Side-chain replacements in a minibinder against an isochorismatase-like protein

The target is an isochorismatase-like domain-containing protein from Streptophytina.

Target sequence: MAMASCCGSYKEYDIRKRNPNPKNSVLLVIDMQNYFSSIAKPIIPAITTTIALCRRASIPVIFTRHSHKSPADHAMLGEWWGGDLILDGTTEAELMSEIGRMPTDKVVEKTTYSAFRGTRLEEYLAERGVEEVIVSGVMTNLCCETTAREAFVRGFRVFFSTDATATATAEMHEATLMNMAYGFAYLVDCDRLDTGLFGN

Starting minibinder, 88 residues: GIEKMEAIAKRVEKLYGGQVYIMVVKDPLEPEPKEVDIYIFVTINDKDRAFYLNIARSDLDGGMSDEQFVKKVSDESDKAVAAYAAMQ

Computed backbone of the complex, before any changes:
């Protein structure tokens, strides 16, 4: 079977329906950086479409960028990944040019999985009356999942993209989608967003 | 600028009989941007996919005629249609 991620058991839990409200939602595009290019390239069409749909609906697009400046900001990541970390100032740390980031898009600089931990993201969203977060990017089960779970417990309504997220294996991707659908998020994809935002 | 590229986009859209919609990205904080970002939406079987195109400062400043911009955007629109068709 050539296509496992969209046919998995997560669909049994994908029973809640809701569309993002453009007036108080944002799109998070998580860590679409050169470091992740082999994982990220297959979802470029989906994430480009997701970004374009959000821009067309006047939903702000916020990018996150994960990088490290010194051992002081590694926390457990240095131990866990054996020193294989994204270093600030390298080509690997740069956002992939293919995703169409505009100069005025907010970029949240982070040093861990959650986009909220150690950043001003919550304050930034609160100042703008944001109540809903659409999660996209990489890696599905790490930065995307951690950020989605934290957004939920902070009181945001969460939408989690099934086709604009990616990770190392289909099994890990499926497991995250099951957990997201069961307890944390409304699942979306390009078709659902298009229909939900524009009535197609 | 933005107004010129919007006019180019409308000209290109007419070449595709409704299959292509072109959104020129506008940033109210940068009314005269150094580069222009464009999304090319292709519709096949009532489903949309978008493709990104950046019009670089060098192209904007480099004396390209309106016809040259139409060709640039239509060439990319042709590629987008073909790419989306191949996904079907």
């Amino acid at each position: 079977m050539a296509m496992a991620s969209c046919c998995g058991s997560y669909k049994e839990y994908d029973i809640r329906k809701r569309n993002p409200n453009p007036k108080n939602s944002v799109l998070l595009v998580i860590d679409m950086q050169n470091y992740f290019s082999s994982i990220a390239k297959p979802i470029i069409p989906a994430i480009t479409t997701t970004i374009a749909l959000c821009r067309r609906a006047s939903i702000p697009v916020i990018f996150t960028r994960h990088s490290h400046k010194s051992p002081a900001d590694h926390a457990m990541l240095g131990e866990w990944w054996g020193g294989d970390l994204i270093l600030d100032g390298t080509t690997e740390a740069e956002l992939m040019s293919e995703i169409g980031r505009m100069p005025t898009d907010k970029v949240v600089e982070k040093t861990t999985y959650s986009a909220f931990r150690g950043t001003r993201l919550e304050e930034y969203l609160a100042e703008r009356g944001v109540e809903e977060v659409i999660v996209s990017g990489v890696m599905t089960n790490l930065c995307c999942e951690t950020t989605a779970r934290e957004a939920f417990v902070r009181g945001f309504r969460v939408f989690f993209s099934t086709d604009a997220t990616a990770t190392a294996t289909a099994e890990m991707h499926e497991a995250t989608l099951m957990n997201m659908a069961y307890g944390f998020a409304y699942l979306v994809d390009c078709d659902r967003l298009d229909t939900g935002l524009f009535g197609n | 600028g933005i107004e010129k590229m919007e006019a180019i986009a409308k000209r290109v859209e007419k070449l595709y009989g409704g299959q292509v919609y072109i959104m020129v990205v506008k940033d109210p904080l940068e009314p005269e941007p150094k580069e222009v970002d464009i999304y090319i939406f292709v519709t096949i079987n009532d489903k949309d996919r978008a493709f990104y195109l950046n019009i670089a400062r060098s192209d904007l400043d480099g004396g390209m005629s309106d016809e040259q911009f139409v060709k640039k955007v239509s060439d990319e629109s042709d590629k987008a249609v073909a790419a989306y068709a191949a996904m079907q």

Every structure and every effect on binding described here is predicted by computer rather than measured.

The first candidate, Asp48→Arg, outperforms the starting design in silico. Binder position 48 lies on the third strand, where aspartate puts a negative charge beside the target's Asp194. Arginine turns that repulsion into a salt bridge, which apparently outweighs its own closeness to the target's positively charged Arg56. This variant becomes the current lead.

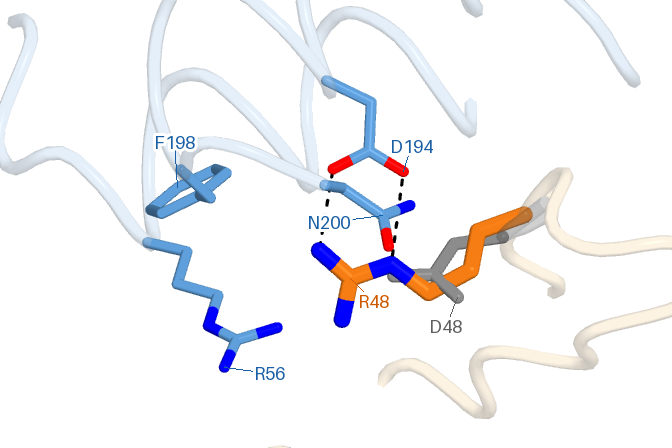
Asp48→Arg, with the old side chain in gray, the new one in orange, and target residues including Arg56 and Asp194 in blue. The close-ups each come from a single predicted structure, whose polar contacts are dashed; the description keeps to bonds found in a majority of the models.

Tyr21→Lys + Met23→Tyr + Arg48→Asp is predicted to weaken binding relative to the current lead. On the binder's first strand, Lys21 gives up tyrosine's packing against target Arg56, while Tyr23 lies against target Arg55 and Arg56. Asp48 again faces a like charge at target Asp194, and binder Arg49 loses its salt bridge to target Asp191. Poorer charge matching is a plausible cause, although the replacements cannot be judged separately.

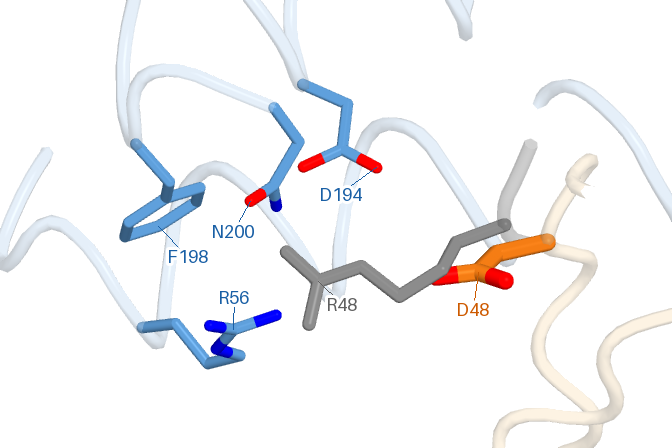
Arg48→Asp beside target Arg56, Asp194, Phe198 and Asn200.

With Tyr21→Phe + Asp27→Thr + Arg49→Glu, the design is expected to be a much weaker binder. No reliable complex emerges, so only the old contacts offer clues. In the current lead, Tyr21 rests on target Arg56, the loop residue Asp27 hydrogen-bonds to target Thr104, and Arg49 on the third strand pairs with target Asp191. Reversing the charge next to that aspartate is the most obvious suspect, but it is not tested alone.

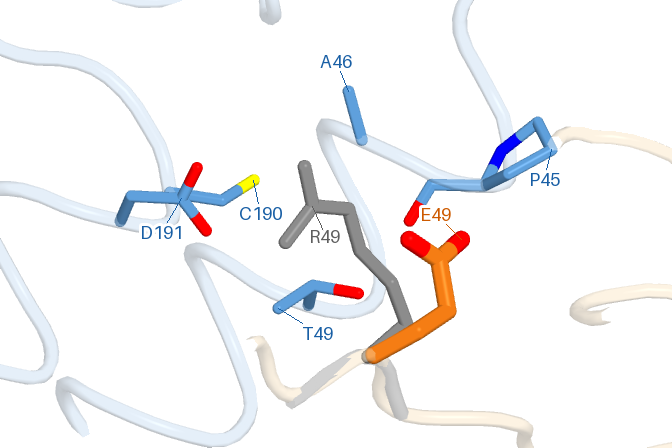
Arg49→Glu, laid onto the current lead's pose, near target Thr49, Cys190 and Asp191.

Met87→His is computed to be unfavorable. Methionine on the binder's third helix touches target Pro45, whereas histidine finds no consistent partner. Binder Arg48 and Arg49 also lose packing against target Asp194 and Thr49, respectively. A flexible, nonpolar side chain probably suits the proline ring better than a polar imidazole does, and Met87 stays.

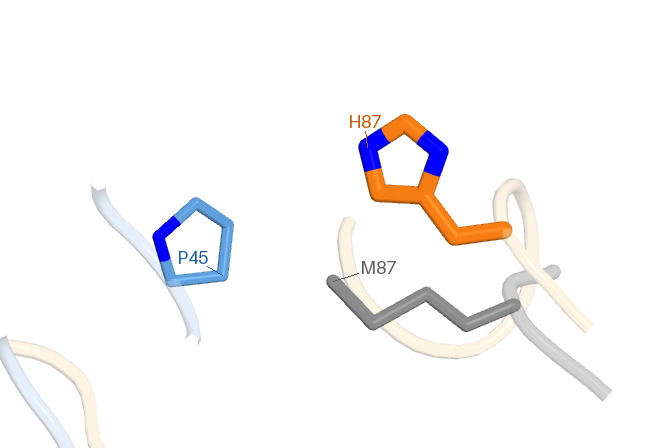
Met87→His next to target Pro45.

The next candidate, Phe41→Tyr, underperforms in silico by a wide margin. Phe41 projects from the binder's second strand onto Ala52 and Leu53 of a target helix, and the tyrosine variant cannot be placed on the target with confidence. The only addition is a hydroxyl group, which suggests that this nonpolar patch lacks either the room or a hydrogen-bond partner for it.

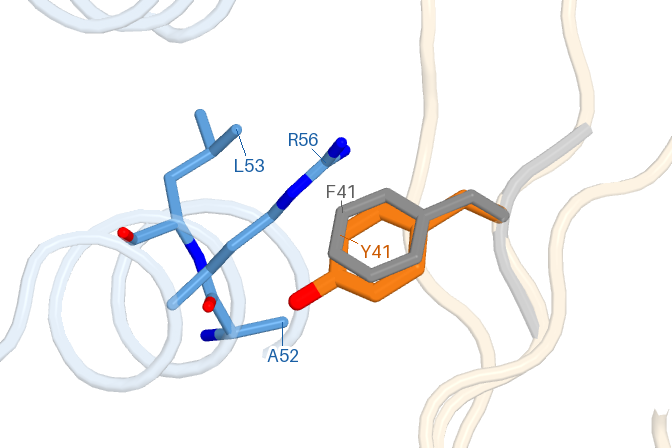
Phe41→Tyr, superimposed on the current lead's pose, with target Ala52, Leu53 and Arg56.

Leu29→Asn + Asp37→Glu + Tyr52→Ala is predicted to weaken binding greatly. Beforehand, Leu29 in a binder loop meets target Thr104, Asp37 on the second strand grazes target Met102, and Tyr52 on the third strand covers target Gly100. Afterward the binding arrangement is too uncertain to read. Lost nonpolar packing could be responsible, though this candidate alone does not show where.

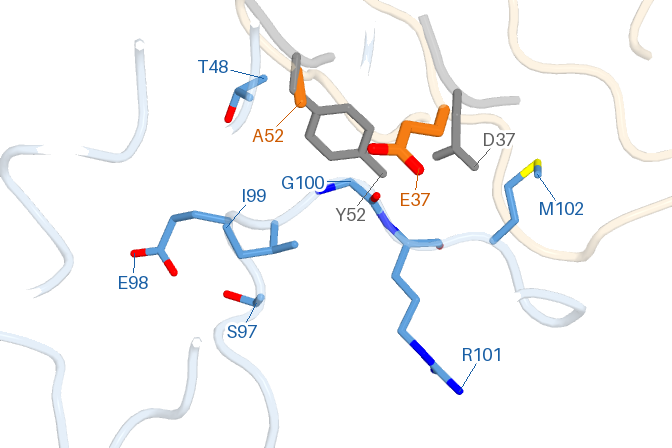
Asp37→Glu and Tyr52→Ala, with target Thr48 and the stretch from Ser97 to Met102.

On its own, Tyr52→Ala is also computed to be strongly unfavorable. The alanine no longer reaches target Gly100 and only brushes target Thr48, while binder Arg48 loses its packing against target Asp194. Glycine has no side chain, so the binder presumably has to supply enough surface to meet the backbone there. This replacement could by itself account for the previous result, and the current lead keeps its tyrosine.

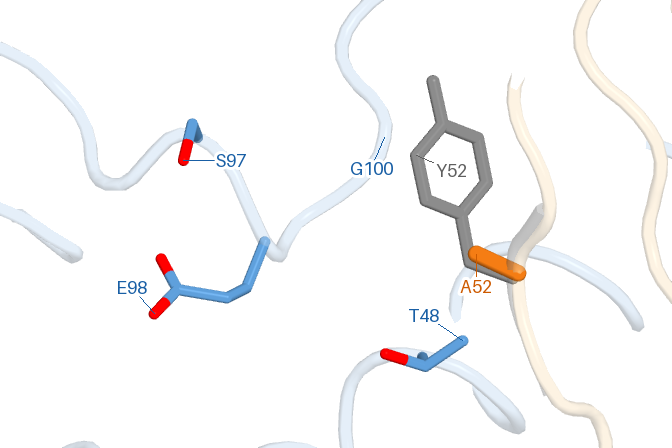
Tyr52→Ala opposite target Thr48, Ser97, Glu98 and Gly100.

Combining Leu29→Thr + Tyr39→Gln + Asp46→Asn gives what is expected to be a far weaker binder. The variant has no dependable docked position. Of the original binder residues, Leu29 contacts target Thr104 and the loop residue Asp46 scarcely reaches target Asn200. Tyr39, on the second strand, is more deeply engaged, lying against target Thr48, Ala52 and Arg55 and hydrogen-bonding to that arginine. Glutamine can form hydrogen bonds but lacks the broad ring, so it may be the costliest part of the combination.

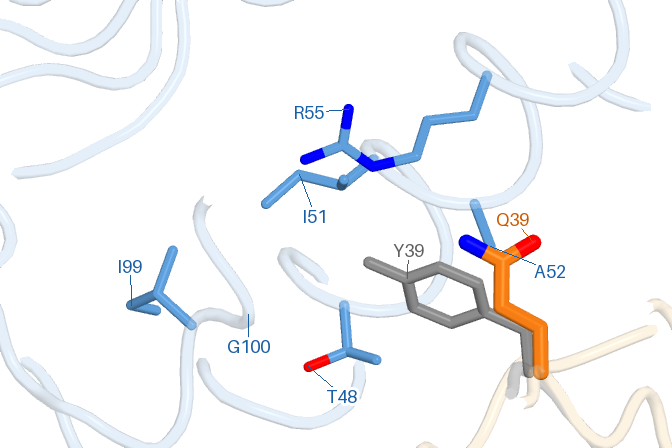
Tyr39→Gln, laid onto the current lead's pose, among target Thr48, Ala52, Arg55 and Gly100.

Tyr21→Glu is predicted to strengthen binding. Where tyrosine simply leans on target Arg56, glutamate forms a salt bridge with it. Nearby, binder Met23 gains contact with target Ala52, although binder Arg48 loses packing against target Asp194 while keeping its salt bridge. The target arginine seems better served from this position by an opposite charge than by a ring. Glu21 joins Arg48 in the current lead.

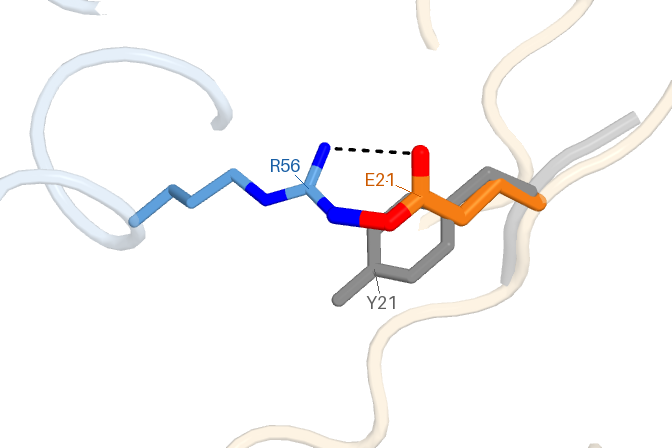
Tyr21→Glu beside target Arg56.

Against this updated lead, Arg48→Ala underperforms in silico. Alanine removes the like-charge approach to target Arg56, but it also forfeits the salt bridge to target Asp194 and makes only a glancing contact with target Thr49. Binder Arg49 picks up a salt bridge to target Asp163, evidently without making up the difference. The result suggests that Arg48 contributes an attraction of its own, beyond removing the original aspartate.

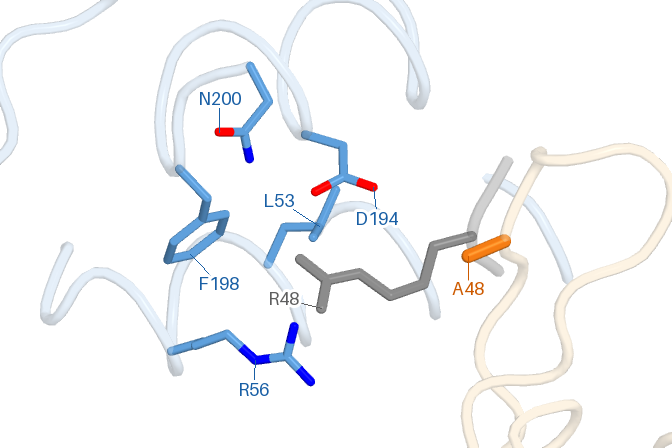
Arg48→Ala with target Leu53, Arg56, Asp194 and Phe198.

Asp27→Asn + Arg48→Asp + Arg49→Leu is computed to be highly unfavorable. It alters the binder residue that hydrogen-bonds to target Thr104 and removes the arginines that pair with target Asp194 and Asp191. No trustworthy complex is available to show the new contacts, but stripping positive charge from a strand that faces acidic residues is a likely explanation.

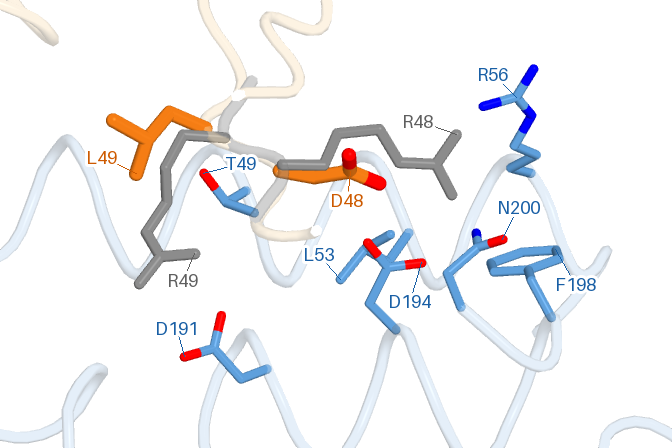
Arg48→Asp and Arg49→Leu, overlaid on the current lead's pose, near target Thr49, Arg56, Asp191 and Asp194.

For Glu30→Arg + Arg49→Pro + Tyr52→Trp, binding is predicted to weaken sharply. In the binder loop, Arg30 reaches target Thr104 where glutamate had no lasting contact, and Trp52 still covers target Gly100. Pro49, however, loses the salt bridge to target Asp191 and most of the contact with target Thr49, and binder Lys47 no longer packs against that aspartate. Proline may also strain the strand, but its effect cannot be separated from those of the other replacements.

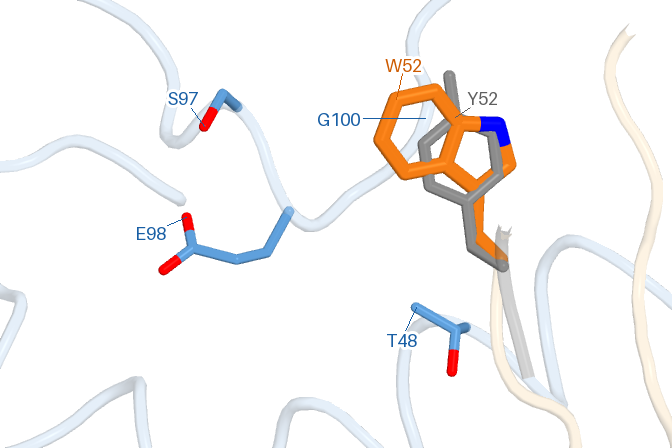
Tyr52→Trp facing target Thr48, Ser97, Glu98 and Gly100.

Phe41→Glu underperforms heavily in silico. In the current lead the ring sits against target Ala52 and Arg56. Glutamate does form a salt bridge with that arginine, but binder Glu21 loses its own, and binder Tyr39 loses its packing and hydrogen bond with target Arg55. The acid that helps at binder position 21 thus appears, at position 41, to compete for the same partner while sacrificing nonpolar packing.

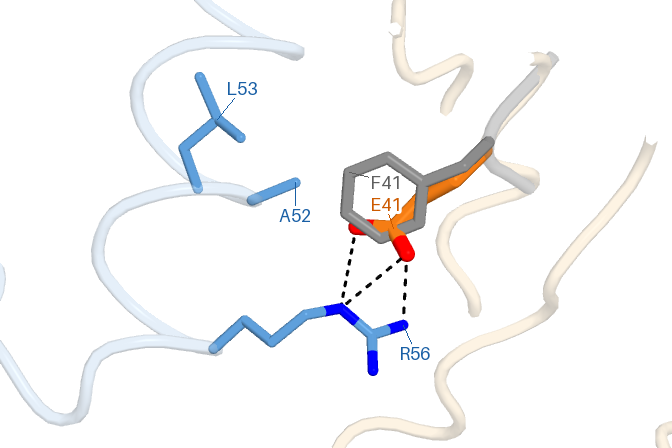
Phe41→Glu against target Ala52, Leu53 and Arg56.

The candidate carrying Glu21→Val + Glu30→Gln + Lys47→Arg is expected to be a much weaker binder. Val21 loses the salt bridge to target Arg56 and gains nothing in exchange, while Gln30 finds target Thr104. On the third strand, Arg47 preserves lysine's salt bridge to target Asp191 but not its packing, and binder Arg49 trades target Thr49 for Asp163 and Cys190. The losses at binder positions 21 and 47 may matter, but these mixed changes do not fully explain so large a drop.

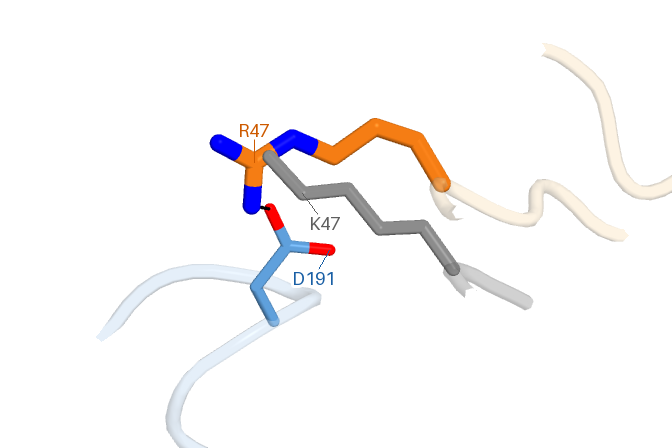
Lys47→Arg next to target Asp191.

Ala50→Thr is computed to be very unfavorable. Ala50, on the binder's third strand, nestles against target Thr49 and hydrogen-bonds to it through the backbone. With threonine, no convincing binding mode is found. Such a close approach probably leaves too little space for a branched side chain, so alanine is retained.

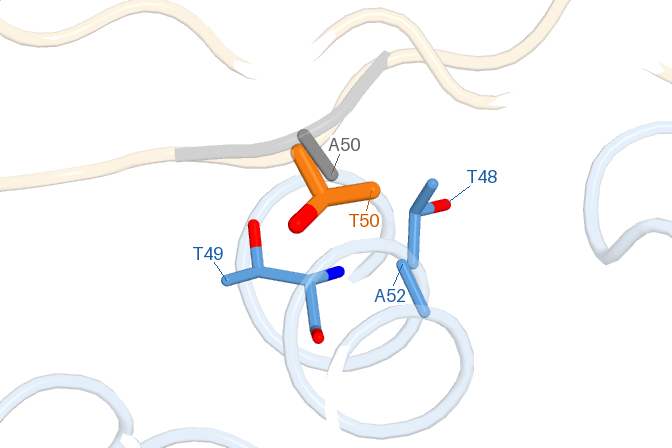
Ala50→Thr, laid onto the current lead's pose, with target Thr48, Thr49 and Ala52.

Met23→Tyr + Asp37→Leu + Tyr52→Pro outperforms the current lead in silico. Tyr23 keeps methionine's contact with target Arg56 and exchanges target Ala52 for Arg55. Leu37 packs against target Gly100 and Met102, where aspartate only skimmed the methionine. Pro52 maintains contact with target Gly100 and adds target Thr48, so its compact ring may provide coverage that alanine could not. Binder Tyr39 lets go of that threonine, but binder Ala50 gains a backbone hydrogen bond to it, and binder Phe41 regains target Leu53.

Better packing along the target's loop is a reasonable interpretation, though no single replacement can take the credit, and Tyr23 also appears in an earlier, unfavorable combination. All three are carried into the current lead.

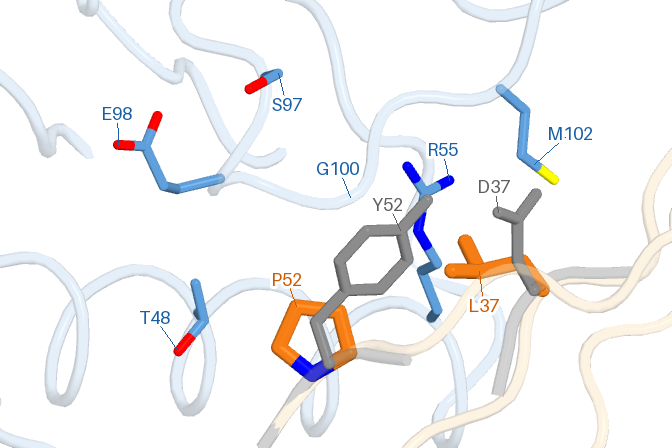
Tyr52→Pro and Asp37→Leu near target Thr48, Arg55, Gly100 and Met102.

Asp27→Asn + Arg48→Asp + Val73→Ile is predicted to weaken binding. Asn27 retains the hydrogen bond to target Thr104 and adds contact with target Met102, while position 73 on the binder's third helix has no stable target contact in either form. Asp48 replaces the salt bridge to target Asp194 with a like-charge pairing. Binder Arg49 also loses its bridge to target Asp191, and binder Phe41 its contact with target Arg56. The charge reversal is the likeliest cause, in line with the single replacements at position 48, and the current lead is unchanged.

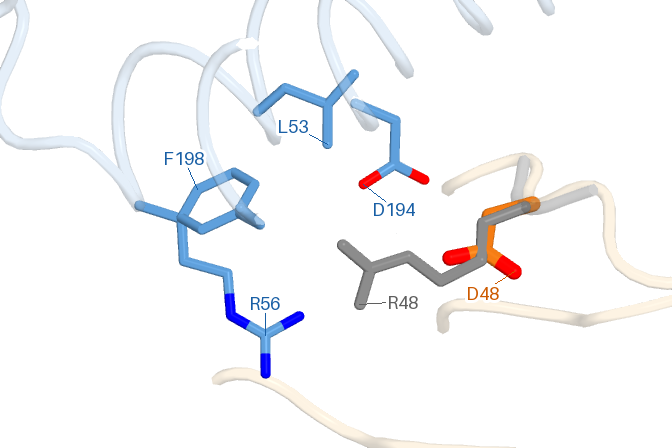
Arg48→Asp among target Leu53, Arg56, Asp194 and Phe198.

The best design overall carries Tyr21→Glu + Met23→Tyr + Asp37→Leu + Asp48→Arg + Tyr52→Pro. It far outperforms the starting design in silico, and its interface is predicted with confidence.

Final sequence: GIEKMEAIAKRVEKLYGGQVEIYVVKDPLEPEPKEVLIYIFVTINDKRRAFPLNIARSDLDGGMSDEQFVKKVSDESDKAVAAYAAMQ

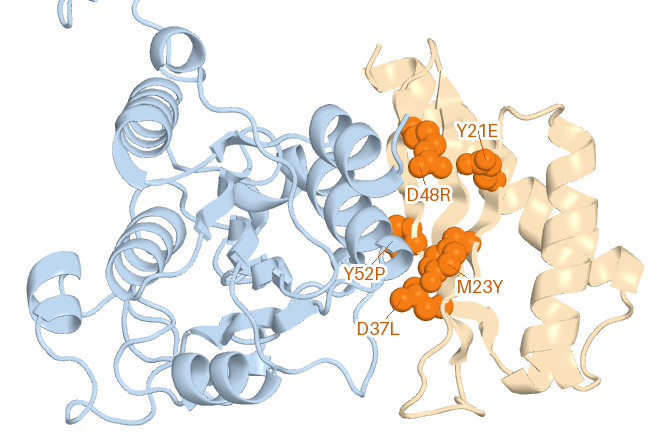
The whole final complex, with the target in pale blue, the binder in pale orange, and side chains that differ from the start as orange spheres.

The predictions favor a binder that combines matched charges with closely fitted packing. On the third strand, that means Lys47 and Arg49 facing target Asp191, and Arg48 facing target Asp194. On the first strand, it means an acid at position 21 to pair with target Arg56. Against the target helix, the preferred binder residues are Phe41 on target Ala52 and Leu53, a small Ala50 close to target Thr48 and Thr49, and Tyr39 hydrogen-bonding to target Arg55 and the backbone of target Gly100. Binder Met87 covers target Pro45, and binder Asp27 hydrogen-bonds to target Thr104. Binder Tyr23, Leu37 and Pro52 are favored as a set, placing a ring against the target's Arg55 and Arg56 and nonpolar surface against its Gly100 and Met102.

Among single replacements in the binder, the predictions argue against aspartate or alanine at 48, a hydroxyl or an acid at 41, threonine at 50, alanine at 52 and histidine at 87. The case against removing Arg49 or Tyr39, or swapping Lys47 for arginine, rests on combined replacements and is less certain. Added salt bridges appear most useful where they leave the packing of Tyr39 and Phe41 and the existing charge pairs intact.